# Swaps in a minibinder against an SH3 domain-containing protein

The target is an SH3 domain-containing protein from Gammaproteobacteria.

Target sequence: MAFISLSNLAAKTGRVVQSQHVTATQTKKSTGAVELGFRLSKSAMDETGIAIGDRVDILYDKDENQWMIKKISGGGFGVSGQKNKHGGYSSCAVRLTLRPGFPRLSEDEDENKKLLSDDSVTQLSEGVIIFRLSDE

Starting binder sequence: MSLLEEGVAMLRELLAEVAAKYPGENPRERAEAIILMEMIREFRRRGMSNEDLRQLIKEWQRIQRELRAAEQ

The predicted pose of the binder on its target:
């Protein structure tokens, strides 16, 4: 007699929604500006307590290709998002306009780029998430 | 002394120095974040496991709370 993993079957049919802790995007806007965005999943929000309305700093170690998003008491970047129809949030986002010297996901500014966090090395704690982005 | 115990000891010294050095909360918070990033870089290079890195981050937060409580 064979047992079937329903989660495995759902994954093969696309029923399992995989939500990496962080999705990073680099997008050229119609204005010509290039935007860097970080979207935190619901699980990342729950584990860190980072919420819409918070202020965060974004740190990058280029030698390790390692990012930190850290809740701070003021300044920094705002955390945004929209409530779903149930009054909760399924994710949140931090967006910033690229400036000279800022780290980039792609050197080609005309390329829209999307990278996902490597969750095998992602570290989550209260008010902080530390992650690496993987190509693919 | 384990890598984790060594890391926690270093965190105590570095975070205490930052607390004494910076009078404002924003410069202090930035310095605390930089310490953690550098510690993770170094201890990952030295072979600290992901489990111990998670614990190191929890200790980093605990020490920060302890220092702020002692300043009240």
């Amino acid at each position: 007699m064979a047992f079937i993993s329903l989660s495995n079957l759902a994954a093969k049919t696309g029923r399992v929604v995989q939500s990496q802790h962080v999705t990073a995007t680099q997008t050229k806007k119609s204005t010509g500006a290039v935007e860097l965005g970080f979207r935190l999943s619901k699980s990342a929000m729950d584990e860190t307590g980072i919420a819409i309305g918070d202020r965060v700093d974004i740190l990058y170690d280029k030698d390790e290709n390692q990012w930190m998003i850290k809740k701070i008491s003021g300044g920094g970047f705002g955390v945004s998002g929209q409530k779903n129809k149930h009054g909760g949030y399924s994710s949140c986002a931090v967006r910033l306009t690229l400036r000279p010297g800022f780290p980039r996901l792609s050197e080609d500014e005309d390329e829209n780029k999307k990278l996902l966090s490597d969750d095998s090395v992602t570290q989550l704690s209260e008010g902080v998430i530390i992650f690496r982005l993987s190509d693919e | 002394m384990s890598l984790l115990e060594e890391g926690v000891a270093m965190l105590r010294e570095l975070l205490a120095e930052v607390a004494a050095k910076y009078p404002g909360e924003n410069p202090r918070e930035r310095a605390e974040a930089i310490i953690l990033m550098e510690m993770i870089r170094e201890f990952r290079r030295r072979g600290m496991s992901n489990e111990d890195l998670r614990q190191l981050i929890k200790e980093w937060q605990r020490i920060q709370r302890e220092l702020r409580a002692a300043e009240q």

Every structure and every verdict on binding here comes from computation rather than experiment.

## R to N at 30, L to W at 36

The binder is altered by R to N at position 30 and L to W at position 36. Its predicted grip is thereby greatly loosened. In the starting design's helix 2, R30 forms a salt bridge with target D57, and L36 rests against target M68 and I130. The mutant has no reliable pose; the lost charge or the bulky indole could be responsible. The starting design remains the current lead.

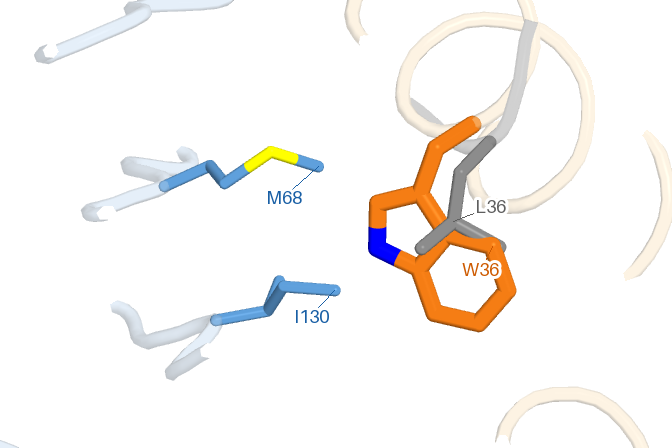
L to W at position 36, overlaid on the earlier pose, with the old side chain gray, the new one orange, and target M68 and I130 blue. Dashes in these pictures mark polar contacts in a single prediction; a bond that most other predictions lack is treated as absent in the text.

## E to R at 29, R to F at 41

E to R at position 29 with R to F at position 41: a large predicted impairment. On helix 2, the lead's E29 touches target I72 and hydrogen-bonds to S73, while its R41 forms salt bridges with target D61 and D63 and lies against E64. The mutant cannot be placed with confidence. One swap reverses a charge, and the other offers an acidic patch an uncharged ring.

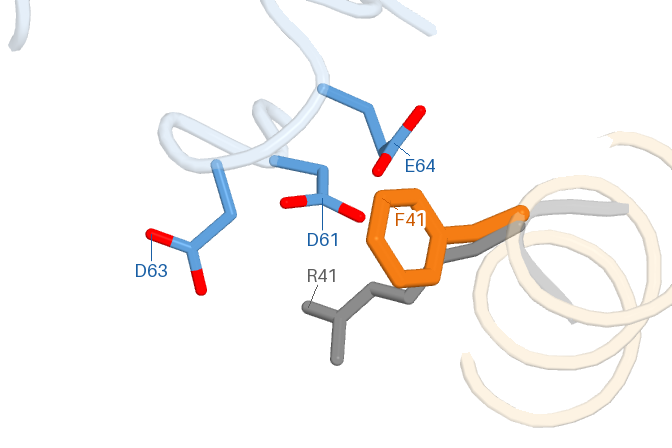
R to F at position 41, overlaid on the earlier pose, with target D61, D63 and E64.

## M to W at 37, R to Q at 41

Were the binder to take on M to W at position 37 and R to Q at position 41, the expected result would be a large loss of binding. The lead's flexible M37 lies across the target's strands at L59, Y60, Q66, W67 and M68. No dependable pose emerges for the mutant. Tryptophan may be too bulky there, and glutamine cannot replace arginine's salt bridges.

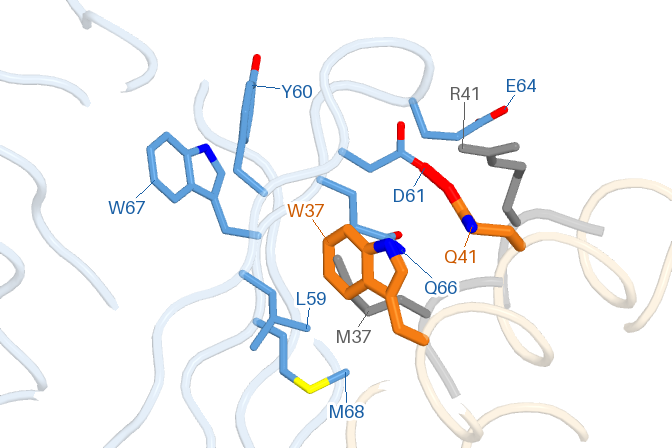
M to W at position 37 and R to Q at position 41, with target L59, D61, E64 and M68.

## L to F at 36, I to V at 40

For the mutant with L to F at position 36 and I to V at position 40, predicted affinity declines sharply. Binder F36 keeps leucine's contact with target I130 but loses M68. Binder V40 only grazes target Q66 and I130, where isoleucine packs against I130. New helix 3 contacts with target Q123, S125 and V128 apparently cannot offset the poorer fit of helix 2.

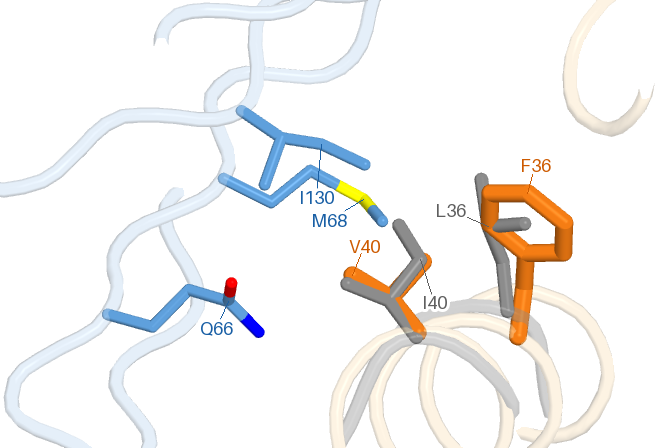
L to F at position 36 and I to V at position 40, with target Q66, M68 and I130.

## N to Y at 26, M to L at 37

The binder is altered by N to Y at position 26 and M to L at position 37. Its modelled grip is much weaker. Binder N26 skims target S73 and G74, whereas Y26 settles against I72. Binder L37 retains target L59, Q66 and M68 but loses Y60 and W67. Branched leucine may lack methionine's reach, though the tyrosine could share the blame.

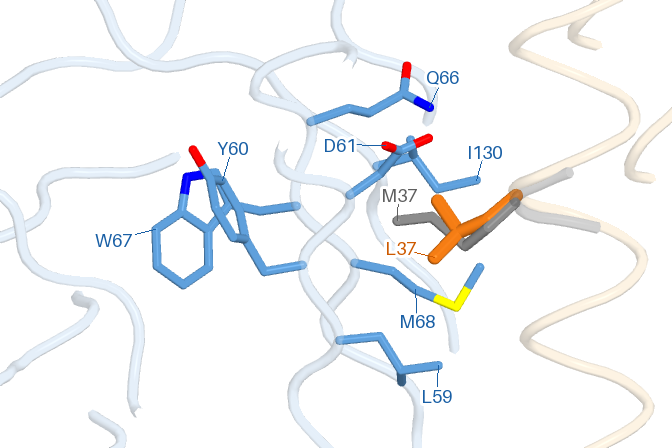
M to L at position 37, with target L59, Y60, Q66, W67 and M68.

## E to M at 29, R to L at 44

E to M at position 29 with R to L at position 44: a severe computed impairment. The lead's R44, on helix 2, hydrogen-bonds to target Q66 and lies against target R132 despite their like charges. Leucine would remove that repulsion, but these hydrophobic side chains cannot reproduce the hydrogen bonds to target S73 and Q66. The mutant's position on the target is unresolved.

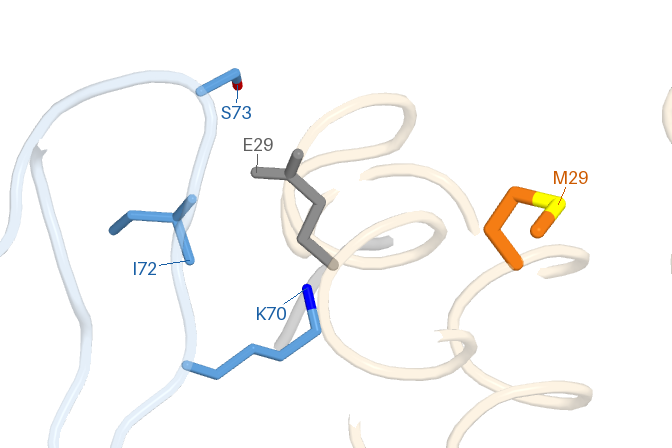
E to M at position 29, overlaid on the earlier pose, with target K70, I72 and S73.

## E to F at 29, R to L at 41

Were the binder to take on E to F at position 29 and R to L at position 41, predicted binding would fall steeply. No convincing pose is found. The lead uses these positions to hold target S73 and the acidic D61 and D63, so added hydrophobic surface seems a poor substitute for matched polar partners.

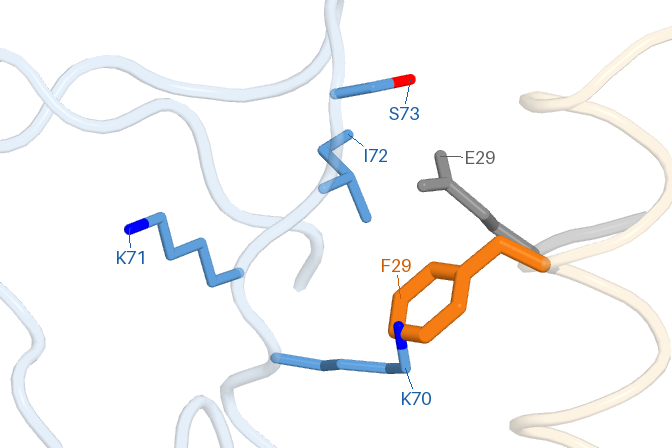
E to F at position 29, overlaid on the earlier pose, with target K70 through S73.

## E to G at 29, R to K at 44

For the mutant with E to G at position 29 and R to K at position 44, computed affinity drops heavily, and the pose is uncertain. Glycine has no side chain to offer target S73 and can destabilize a helix. Lysine keeps the positive charge near target R132 but lacks arginine's flat, hydrogen-bonding tip, which may suit target Q66 better.

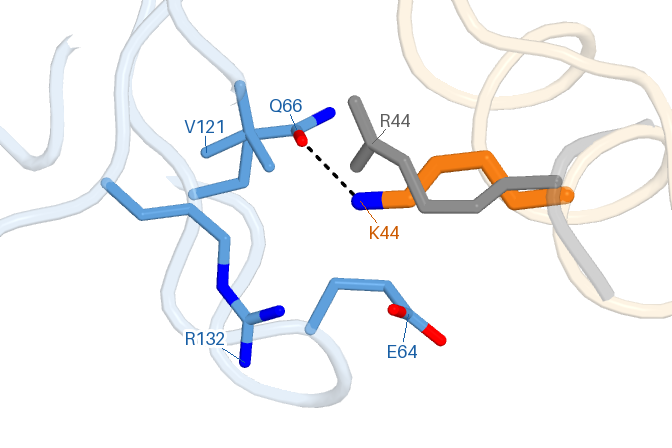
R to K at position 44, with target E64, Q66, V121 and R132.

## R to H at 44, I to H at 57

The binder is altered by R to H at position 44 and I to H at position 57. Its predicted grip is far looser, with no trustworthy pose. The lead's I57, on helix 3, sits against target Q123 and I130. Histidine may be too polar there, and too short at position 44 to reach target Q66.

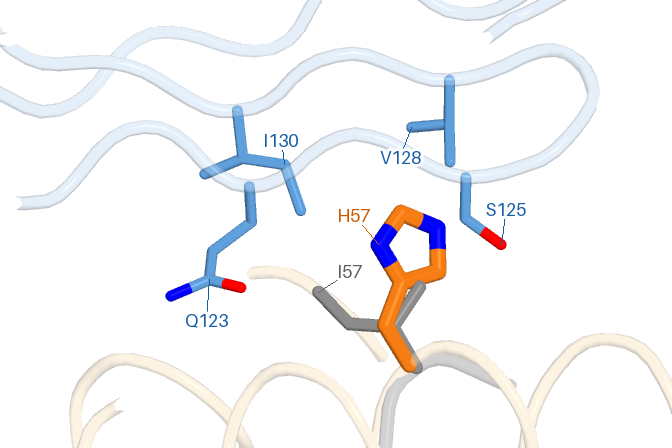
I to H at position 57, overlaid on the earlier pose, with target Q123, S125, V128 and I130.

## E to D at 25, L to D at 53

E to D at position 25 with L to D at position 53: a predicted impairment. The lead's E25 and L53 merely brush target S73 and Q123, respectively. The mutant's D25 packs against target G75 and its D53 against Q123, but binder L36 and I40 lose target I130, and binder W60 loses target K70. The gains appear to cost more valuable central packing.

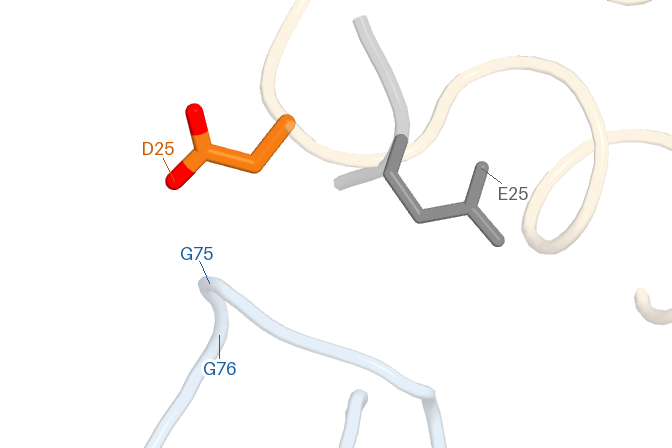
E to D at position 25, with the old binder overlaid on the new pose, beside target G75 and G76.

## E to D at 29, R to G at 30

Were the binder to take on E to D at position 29 and R to G at position 30, a large loss of binding would be expected. Neither new residue keeps a stable contact, so their links to target I72, S73 and D57 disappear. Aspartate preserves the charge but may fall short of the target's loop, while glycine may weaken helix 2.

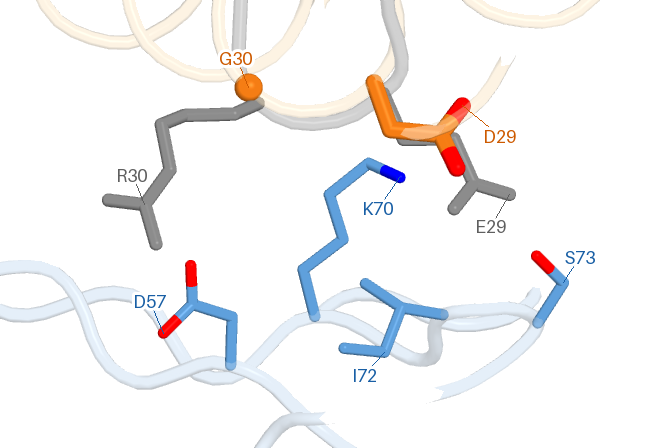
E to D at position 29 and R to G at position 30, with target D57, K70, I72 and S73.

## N to Q at 26, M to A at 48

For the mutant with N to Q at position 26 and M to A at position 48, predicted affinity improves. Binder Q26 packs against target G74, which the shorter asparagine only skims. Position 48, in a binder loop, has no lasting target contact before or after. Binder M37 also gains target D61, and binder N50 hydrogen-bonds to target Q123. Glutamine's reach is a plausible cause, but an indirect effect of alanine cannot be excluded. This mutant becomes the current lead.

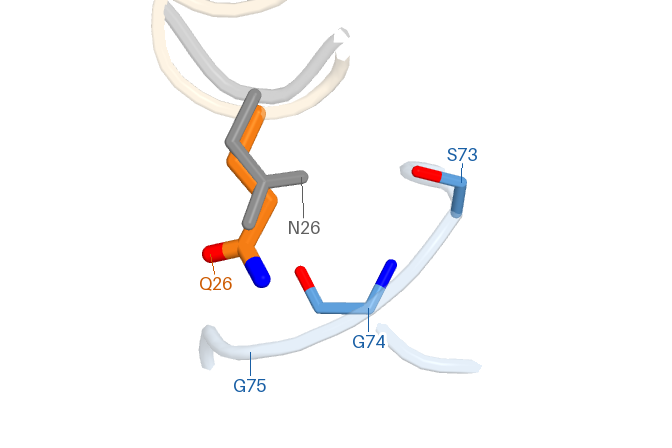
N to Q at position 26, with target S73, G74 and G75.

## R to Q at 54, Q to N at 61

The binder is altered by R to Q at position 54 and Q to N at position 61. Its predicted grip is thereby tightened. On helix 3, R54 hardly meets target Q123, whereas Q54 hydrogen-bonds to it through the binder's backbone and also bonds to the backbone of target L124. Binder N61 preserves the hydrogen bonds to target S125 and the E126 backbone, and binder W60 gains target V128. Together, the shorter side chains may seat the helix better. Both swaps join Q26 and A48 in the current lead.

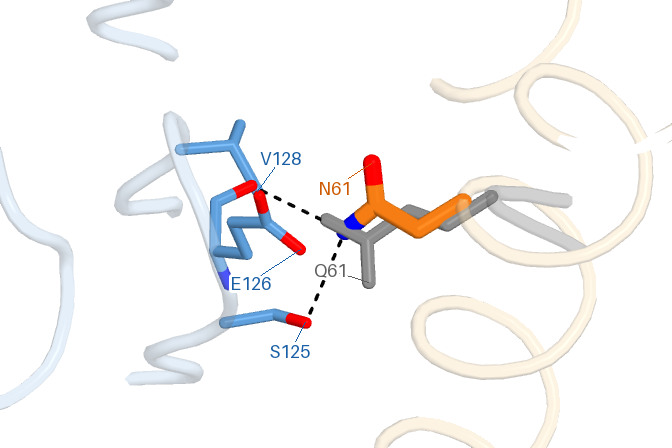
Q to N at position 61, with target S125, E126 and V128.

## I to Q at 57, R to K at 65

I to Q at position 57 with R to K at position 65: a large modelled impairment. Binder Q57 keeps target Q123 and adds hydrogen bonds to S125 and the V128 backbone. Binder K65 forms a salt bridge with target E126, where arginine has no steady partner. However, binder positions 40 and 57 both lose target I130, suggesting that the new polar contacts do not repay the lost hydrophobic packing.

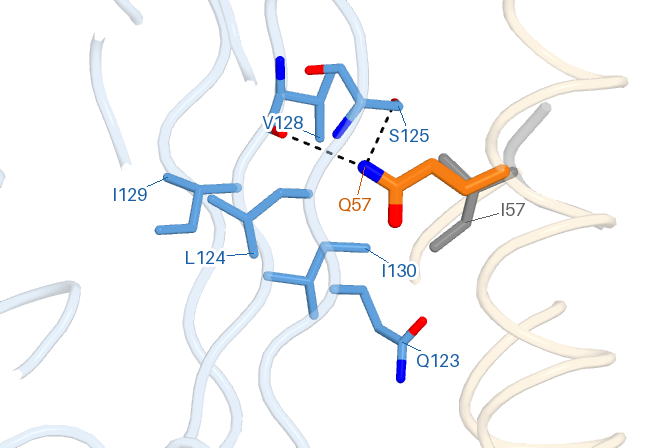
I to Q at position 57, with target Q123, S125, V128 and I130.

## L to A at 36, I to L at 40

Were the binder to take on L to A at position 36 and I to L at position 40, predicted binding would stay about the same. Binder A36 loses target I130 and barely reaches M68, but binder L40 keeps the I130 contact. Binder A33 trades target K70 for M68, and binder R44 gains a salt bridge with target E64, perhaps compensating for the smaller side chain. Neither swap is carried forward.

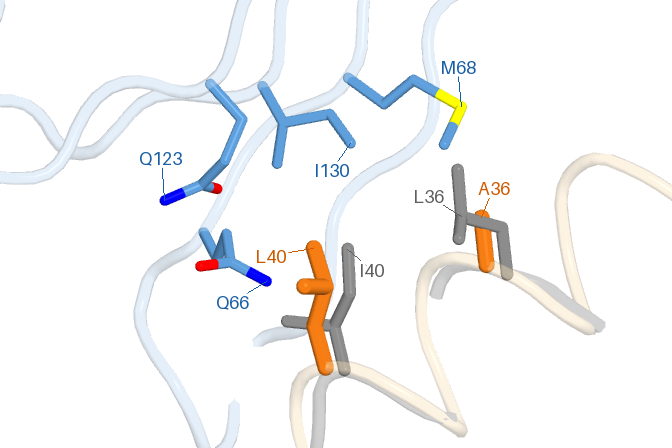
L to A at position 36 and I to L at position 40, with target Q66, M68, Q123 and I130.

## A to Q at 33, R to L at 41

For the mutant with A to Q at position 33 and R to L at position 41, predicted affinity declines steeply, and no reliable pose emerges. The lead's A33 tucks against target L59 and K70, where glutamine may not fit. Leucine also forfeits the salt bridges to target D61 and D63, which alone might explain the loss.

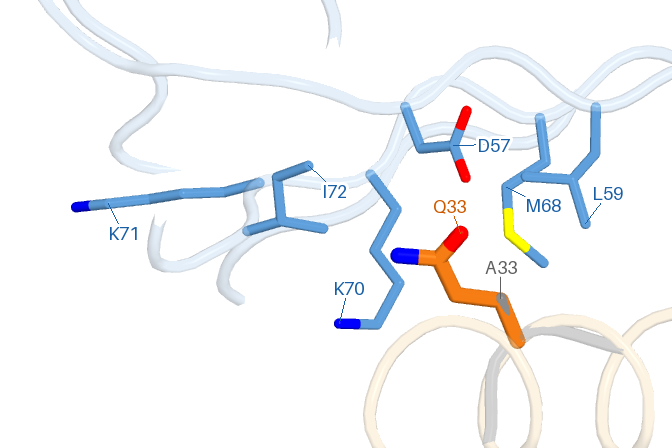
A to Q at position 33, overlaid on the earlier pose, with target D57, L59, M68 and K70.

## E to Q at 29, I to R at 57

The binder is altered by E to Q at position 29 and I to R at position 57. Its computed grip is greatly weakened, and its placement is uncertain. Glutamine could in principle still hydrogen-bond to target S73, though it lacks glutamate's charge. Arginine brings length and charge to the hydrophobic contact with target I130, probably a poor match. The current lead stands.

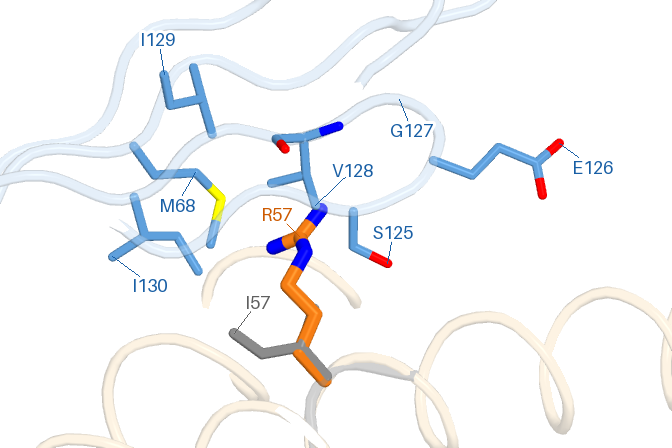
I to R at position 57, overlaid on the earlier pose, with target M68, S125, V128 and I130.

## What the predictions favor

The best design carries N to Q at position 26, M to A at position 48, R to Q at position 54 and Q to N at position 61. It is predicted to bind far better than the start.

Final sequence: MSLLEEGVAMLRELLAEVAAKYPGEQPRERAEAIILMEMIREFRRRGASNEDLQQLIKEWNRIQRELRAAEQ

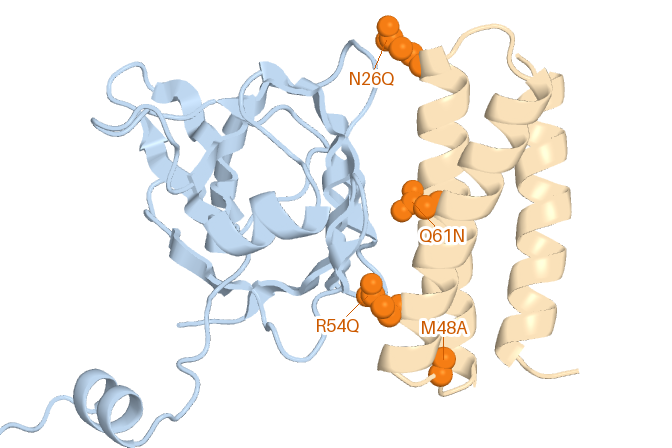
The final complex, with the target pale blue, the binder pale orange and the changed side chains as orange spheres.

Because every mutant pairs two swaps, preferences at single positions are inferences. The predictions favor a hydrophobic center over target L59, M68 and I130: a small residue at binder position 33, flexible methionine at 37, isoleucine or leucine at 40, and isoleucine at 57, flanked by W60. Position 36 accepts leucine, or alanine alongside L40.

Around that center, they favor matched polar partners: binder E29 for target S73, binder R41 for target D61 and D63, and binder R44 for target Q66. Neutral amides suit the edges, with binder Q26 on target G74 and binder N50, Q54 and N61 hydrogen-bonding along target S120 to E126.

They disfavor aromatic bulk at binder positions 36 and 37, polar residues at 57, and replacing E29, R41 or R44. Extra contacts at the rim are unlikely to help if they cost the packing on target I130.